Designing an antibody against a UPF0102 protein

The target is the UPF0102 protein SAMN02745196_00321: MKCFNKSIGSYGEDLAENYLRNLGYIILDKNFRCNLGEIDLVCKYKDIICFIEVKSRFSNNFGYPCESIGIAKQNQLIRLSKYYITKFNLRNFNCRFDALEVSFDMNYSTPIINFIQDAFRLY

Its binding site comprises a helix rich in basic residues, the following loop and neighbouring strands.

The starting antibody Fv is: VH: EVQLLQSGAELVRPGALVKLSCKASGFSILDYLMHWVKQRPEQGLEWFGWILADFDDIIYDPKFQGKASITADTSSNTAYLQLSSLTSEDTAVYYCAGFGIIGGIPYYWGQGTSVTVSS VL: DVLMTQTPLSLPVSLGDQASISCRSSQSLVNPAGVSLLEWYLQKPGQSPKLLIYKASDRYSGVPDRFSGSGSGTDFTLKISRVEAEDLGVYYCFQDLHNPYTFGGGTKLEIK

The two are predicted to dock like this:
């Protein structure tokens, strides 16, 4: 159910954050922007810094909604992660790049979350 | 072999300019914060600044801003330190160091470059 | 600037002794992830510094387990359980949270 003052995108982001917190993730940053682009979520899970791409979409027909992150976006996220780590002094943590998709249906039923850990590797 | 190799010793006059180099072998400086550290004879270590080469983003200790210029050439995989208006206070060994940005990436230190400023 | 105060400045020991070196920072070194960004280095005569401990307590690869780091926030300790000849030299703490990054003044570990 959509909040009175929130868009579907913002609601999707709130759901992603709550889902991750319930799994034991600590949210370090959201919607980080710089001249090279943006990172949707930065989280810590145990001793790993996770850079998470969040997608929100409507789906009224079934298909597997989560697409792999393209090579250009992977390269952008890698560069952004190095910048973020440097700016916020997170050096010496292992890192991971994840994808999280929030799928809504037209009937506003409970959204489906597909969280893919380690969606691509830095090395 | 994996290393940071610094340029040779410099003997220079007051007021001169010197440019020191630090070449990485066996790894890319794009994965590292490249630091410069000064050590005067029989004294401690003093941090100058770092460069994030992929972004040409540079931070200096304010005490050395204007004295020092840190640059990098990613195509030659080399970091540089330029020192200007040299005085006897600049006589020191200058180290470069690569600190891995992401965990599991090693730290490397160069062997140091001795700069001697004499009249 | 964050002041890093090491004690003692000189630590004479006999081989086999336990050694303890203190480092105090003028500001908290805890980053947003809850980790203290404090490193310990050893510099032997004529050599570049070598990393021993990072994140206050994590031993760098290849460092013997007789080295241990402890502490958080502003107070940190490096311990050597049994000093060997190869451990002699000058020890520095280093913080890389607050710009400009700063070293402690050094502690010389030397034979009595």

Structures and outcomes here are computed rather than measured, with each effect on binding judged from a modelled complex. Numbering runs sequentially along each chain. Antibody residues are marked heavy-chain or light-chain, and all others belong to the target. The baseline is the best design so far.

Design 1. Problem: Heavy-chain glycine 100 to aspartate comes with light-chain tyrosine 101 to phenylalanine. The glycine grazes Arg91 and Asn92, and the tyrosine Asn89. Do such marginal positions matter? Solution: The design is predicted to bind worse and is dropped. Phenylalanine still grazes Asn89, aspartate finds no steady partner, and heavy-chain Gly103 loses its backbone hydrogen bond to Phe93, suggesting a shifted loop.

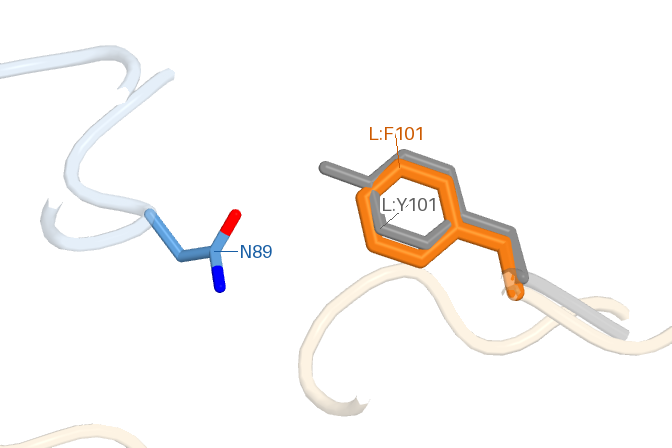
Light-chain tyrosine 101 to phenylalanine near Asn89, with the old side chain gray, the new orange and the target blue. Only one of the repeated predictions is pictured each time, with dashes for its possible hydrogen bonds; a bond that most other predictions lack is treated as absent in the text.

Design 2. Problem: Heavy-chain glycine 104 has no steady contact, while light-chain proline 32 brushes Leu28 and Phe88. What follows from changing them to proline and isoleucine, respectively? Solution: The modelled interaction gets stronger, and both mutations enter the baseline. Isoleucine rests against Phe88 and Leu90, plausibly burying hydrophobic surface. The new proline only skims Asn94 but may stiffen its loop.

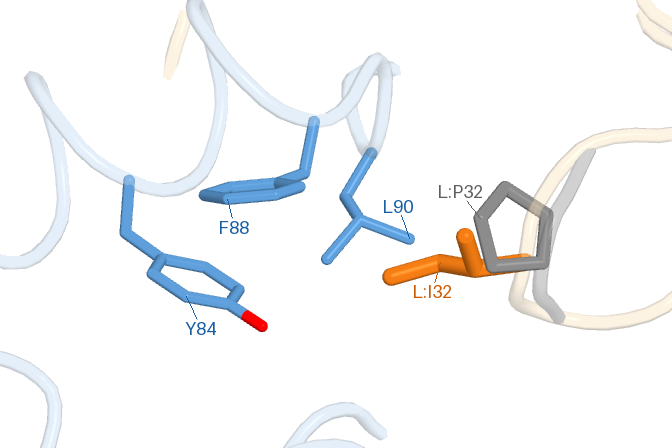
Light-chain proline 32 to isoleucine, with Tyr84, Phe88 and Leu90.

Design 3. Problem: What about heavy-chain isoleucine 101 to phenylalanine with light-chain aspartate 96 to serine? The isoleucine contacts Lys82 and Ile85, while the aspartate bonds to Asn89 and forms a salt bridge with Arg91. Solution: Predicted binding worsens, so the baseline stands. Phenylalanine keeps the same partners, and serine hydrogen-bonds to Arg91. Ring bulk may be the cost, though neither mutation is isolated.

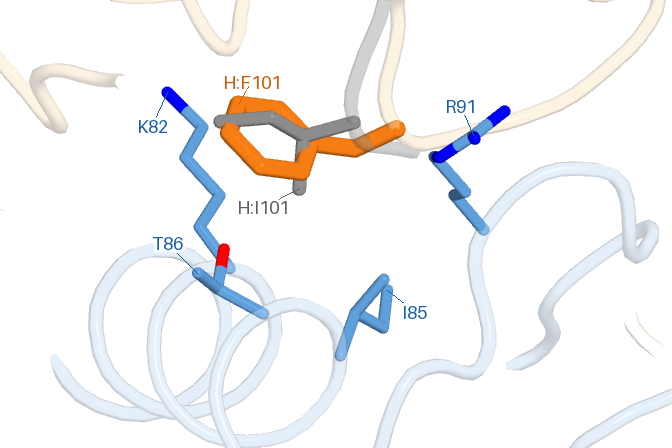
Heavy-chain isoleucine 101 to phenylalanine among Lys82, Ile85, Thr86 and Arg91.

Design 4. Problem: Heavy-chain leucine 33 to phenylalanine enlarges a residue touching Thr86 and Arg91, and light-chain tyrosine 54 to tryptophan enlarges a framework residue touching Asn92. How does extra bulk fare? Solution: The pair is predicted to be damaging and is discarded. Both positions retain their partners and new contacts appear elsewhere, so the contacts do not explain this result.

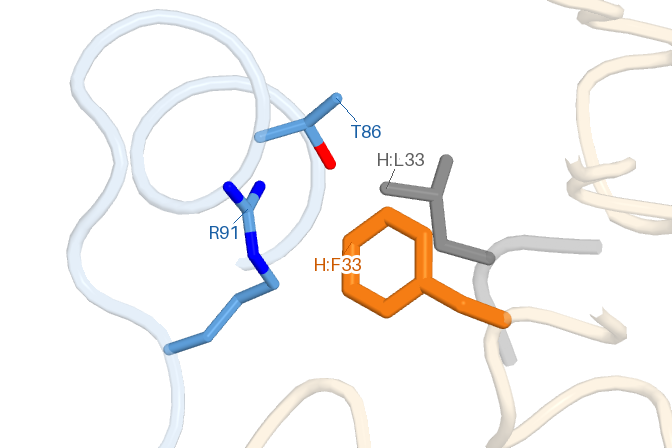
Heavy-chain leucine 33 to phenylalanine beside Thr86 and Arg91.

Design 5. Problem: Heavy-chain leucine 52 to lysine accompanies light-chain lysine 55 to leucine. The original leucine lies against Tyr83 and Thr86, and the original lysine hydrogen-bonds to the Asn92 backbone. Can they trade chemistry? Solution: The design is predicted to bind far worse and is set aside. It cannot be placed reliably on the target. Burying a charge or removing a hydrogen-bond donor could be responsible.

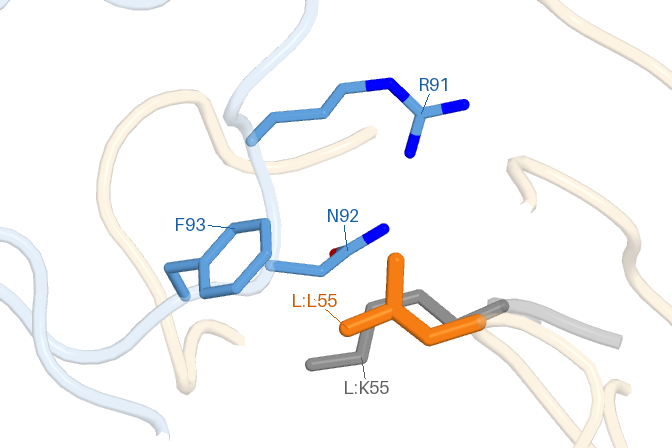
Light-chain lysine 55 to leucine, with Arg91, Asn92 and Phe93.

Design 6. Problem: What happens with heavy-chain leucine 30 to lysine and heavy-chain glycine 103 to glutamine? The leucine brushes Lys82, and the glycine skims Phe93, Asn94 and Cys95. Solution: The modelled interaction gets weaker, and neither mutation stays. The unchanged contacts offer no explanation, although lysine might repel Lys82, or the loop might need glycine's flexibility.

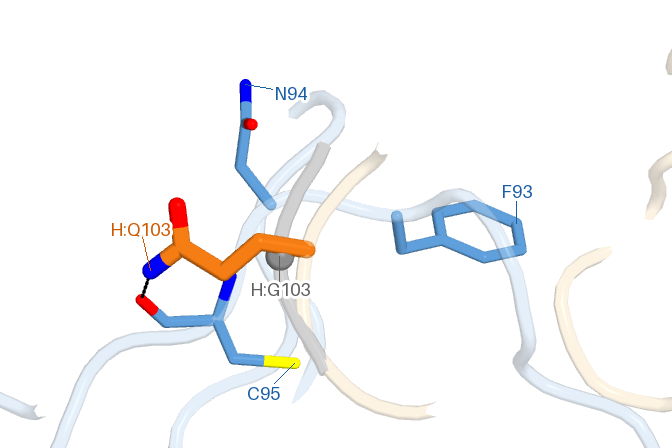
Heavy-chain glycine 103 to glutamine alongside Phe93, Asn94 and Cys95.

Design 7. Problem: Heavy-chain isoleucine 102 to aspartate alters a residue nestled among Lys82, Ile85, Cys95 and Leu122. Light-chain aspartate 96 to glutamine alters the partner of Asn89 and Arg91. What results? Solution: Predicted binding is worse, leaving the baseline unchanged. The new aspartate keeps only Leu122, probably because charge suits this largely hydrophobic patch poorly. Glutamine hydrogen-bonds to Arg91.

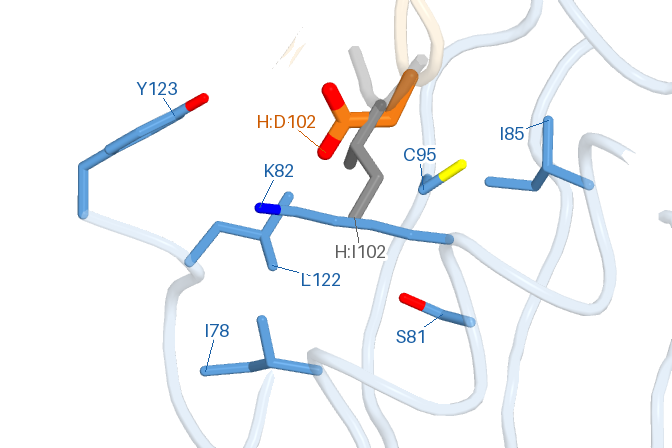
Heavy-chain isoleucine 102 to aspartate, with Lys82, Ile85, Cys95 and Leu122.

Design 8. Problem: How do heavy-chain isoleucine 101 to histidine and light-chain alanine 33 to glutamine fare? The isoleucine meets Lys82 and Ile85, while the alanine touches Phe93 and bonds through its backbone to Lys44. Solution: The modelled interaction gets much weaker, and both are rejected. No dependable binding arrangement emerges, perhaps because polar groups replace two nonpolar contacts.

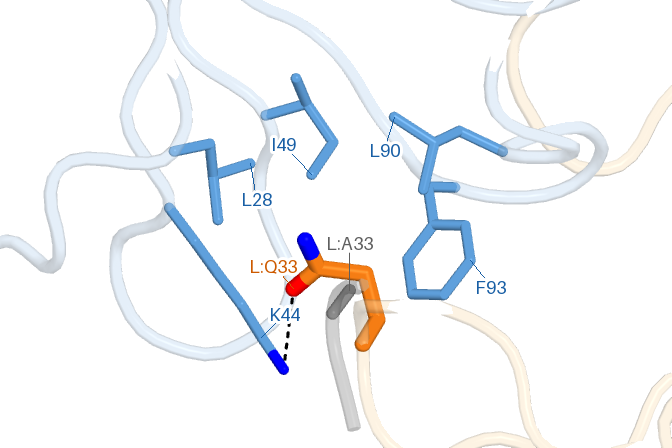
Light-chain alanine 33 to glutamine near Leu28, Lys44, Ile49, Leu90 and Phe93.

Design 9. Problem: Heavy-chain glycine 100 to lysine is paired with light-chain valine 35 to serine. The glycine hardly reaches Arg91, and the valine leans on Phe93. What does added polarity do here? Solution: The pair is predicted to be advantageous and joins the baseline. Serine keeps the Phe93 contact, while lysine hydrogen-bonds to Tyr123. That bond may contribute, as may a new salt bridge from heavy-chain Asp54 to Lys82.

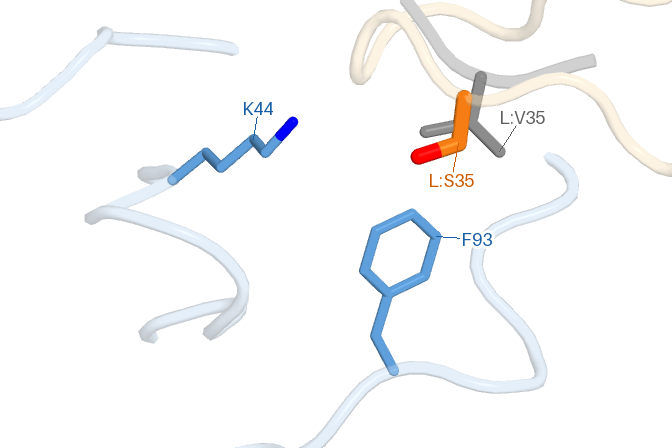
Light-chain valine 35 to serine beside Lys44 and Phe93.

Design 10. Problem: Heavy-chain lysine 100 to aspartate replaces the partner of Tyr123, and light-chain alanine 33 to leucine adds bulk beside Lys44 and Phe93. What is the net effect? Solution: The design is predicted to bind far worse and is dropped. Leucine additionally reaches Leu28, Ile49 and Leu90, but the Tyr123 bond disappears, along with several polar links to Arg79 and Lys82. Charge reversal or crowding may outweigh the added packing.

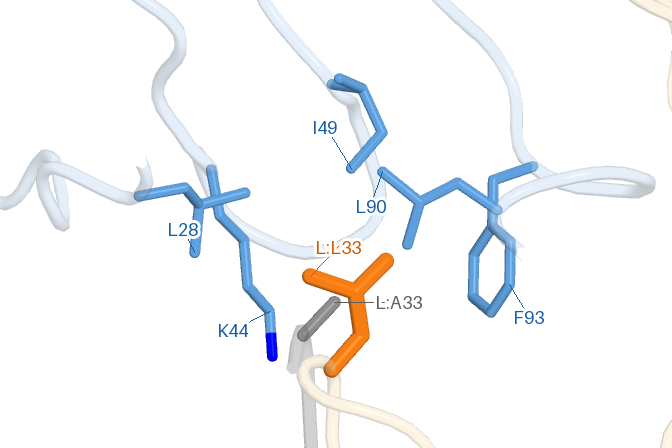
Light-chain alanine 33 to leucine among Leu28, Lys44, Ile49, Leu90 and Phe93.

Design 11. Problem: What of heavy-chain aspartate 54 to leucine with light-chain alanine 33 to valine? The aspartate forms salt bridges with Arg79 and Lys82, and the alanine contacts Lys44 and Phe93. Solution: This is predicted to be severely damaging, so the baseline holds. Leucine touches both basic residues but cannot balance their charge, a likely penalty. Valine gains hydrophobic neighbours yet loses the backbone bond to Lys44.

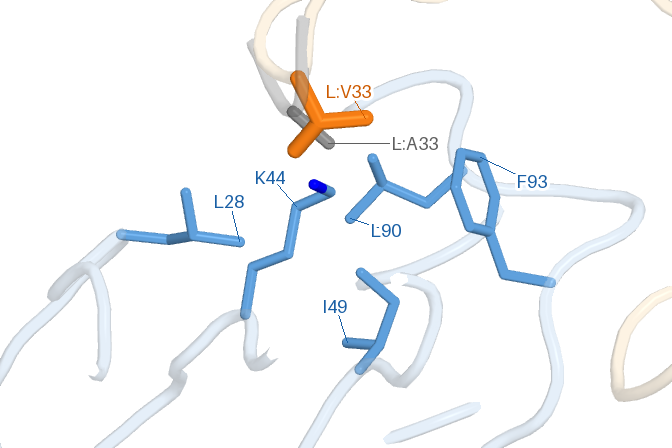
Light-chain alanine 33 to valine, with Leu28, Lys44, Ile49, Leu90 and Phe93.

Design 12. Problem: Heavy-chain leucine 52 to phenylalanine comes with heavy-chain phenylalanine 55 to arginine. The leucine touches Tyr83 and Thr86, and the old ring covers Leu36, Arg79 and Tyr83. How does relocating the ring fare? Solution: Modelled binding weakens, and neither mutation is kept. The new phenylalanine adds Lys82, while arginine hydrogen-bonds to Asn35 but leaves Arg79. Positive charge may be unwelcome beside this basic helix.

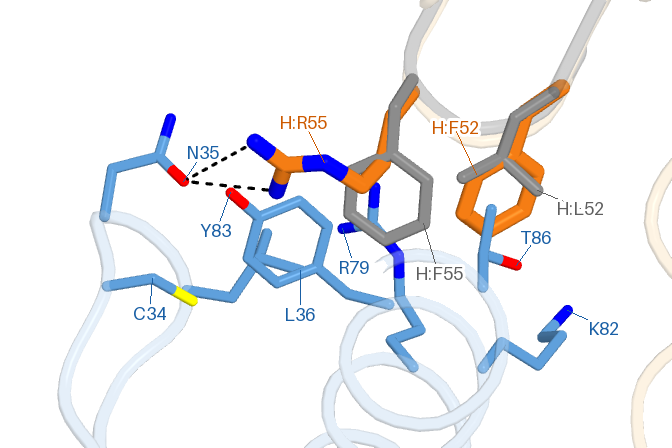
Heavy-chain leucine 52 to phenylalanine and heavy-chain phenylalanine 55 to arginine, with Asn35, Arg79, Lys82 and Tyr83.

Design 13. Problem: Heavy-chain phenylalanine 55 to tryptophan enlarges the ring on Leu36, Arg79 and Tyr83. Light-chain aspartate 96 to glycine removes the acid paired with Arg91. Where does the balance fall? Solution: The design is predicted to bind better and becomes the baseline. Tryptophan adds Cys34 and Leu80 and hydrogen-bonds to the Arg79 backbone, probably filling the site more fully. Glycine's backbone bonds to Arg91, so the salt bridge appears dispensable.

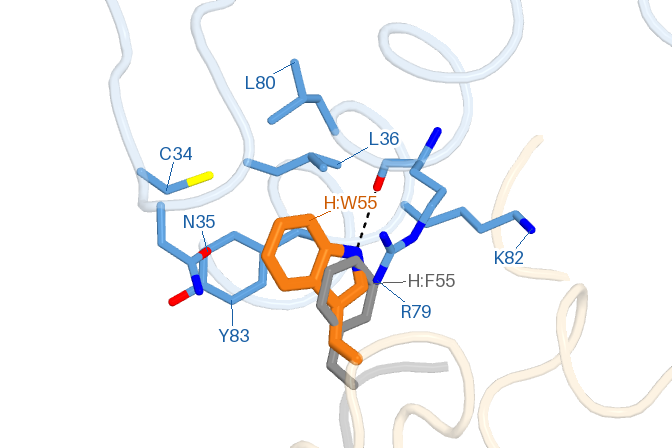
Heavy-chain phenylalanine 55 to tryptophan among Cys34, Leu36, Arg79, Leu80 and Tyr83.

Design 14. Problem: Heavy-chain isoleucine 101 to valine trims a residue on Lys82 and Ile85, and light-chain alanine 33 to glycine trims one on Lys44 and Phe93. Does one carbon each matter? Solution: The modelled interaction gets weaker, and both are discarded. Valine keeps its partners. Glycine retains the Lys44 bond but loses Phe93, suggesting that alanine's methyl group is useful.

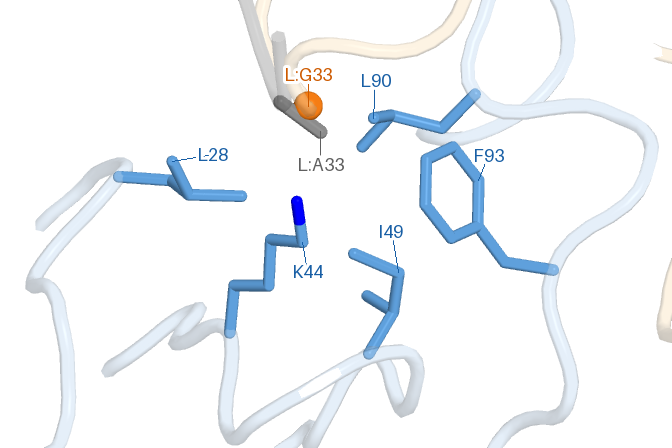
Light-chain alanine 33 to glycine near Leu28, Lys44, Ile49, Leu90 and Phe93.

Design 15. Problem: What follows from light-chain leucine 37 to threonine and light-chain tyrosine 54 to leucine, where the old residues rest on Asn89 and Asn92, respectively? Solution: The pair is predicted to be tolerated, with essentially no change, so the baseline remains. Threonine only grazes Asn89, and leucine retains Asn92. Added packing by light-chain Ile32 on Tyr84 and Phe88 may compensate.

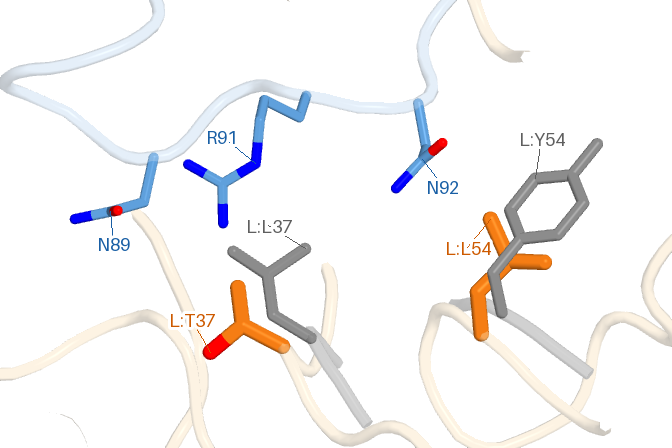
Light-chain leucine 37 to threonine and light-chain tyrosine 54 to leucine, with Asn89, Arg91 and Asn92.

Design 13, which also carries the mutations of designs 2 and 9, is the best overall and is predicted to bind far better than the start, with a confidently modelled interface: VH: EVQLLQSGAELVRPGALVKLSCKASGFSILDYLMHWVKQRPEQGLEWFGWILADWDDIIYDPKFQGKASITADTSSNTAYLQLSSLTSEDTAVYYCAGFKIIGPIPYYWGQGTSVTVSS VL: DVLMTQTPLSLPVSLGDQASISCRSSQSLVNIAGSSLLEWYLQKPGQSPKLLIYKASDRYSGVPDRFSGSGSGTDFTLKISRVEAEDLGVYYCFQGLHNPYTFGGGTKLEIK

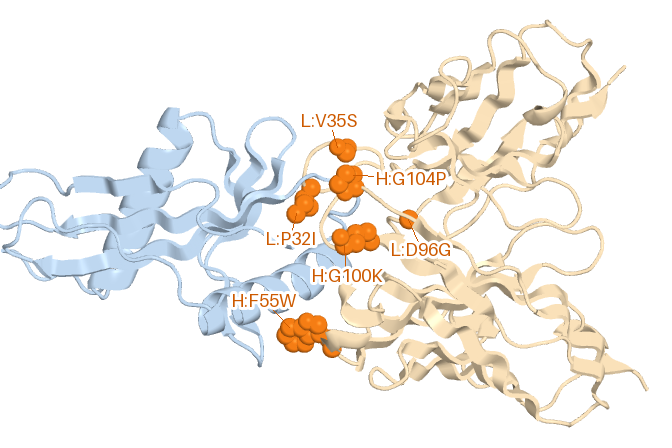
The final complex, with the target pale blue, the antibody pale orange and side chains that differ from the start as orange spheres.

What does this target want? Because the mutations come in pairs, preferences at single positions are inferences. Along the helix, the predictions favor acidic heavy-chain Asp31 and heavy-chain Asp54 facing the positive charges, with a large aromatic at heavy-chain 55. They also favor aliphatic packing, from leucine at heavy-chain 33 and 52 and isoleucine at heavy-chain 101 and 102.

Around the target's loop and tail, they favor lysine, glycine and proline at heavy-chain 100, 103 and 104. On the other chain, they favor hydrophobic light-chain Ile32, hydrogen-bonding light-chain Lys55, and small alanine, serine and glycine at light-chain 33, 35 and 96. They argue against aspartate at heavy-chain 100 or 102, positive charge at heavy-chain 52 or 55, removing the acid at heavy-chain 54, and resizing light-chain Ala33, even when a larger side chain touches more of the target.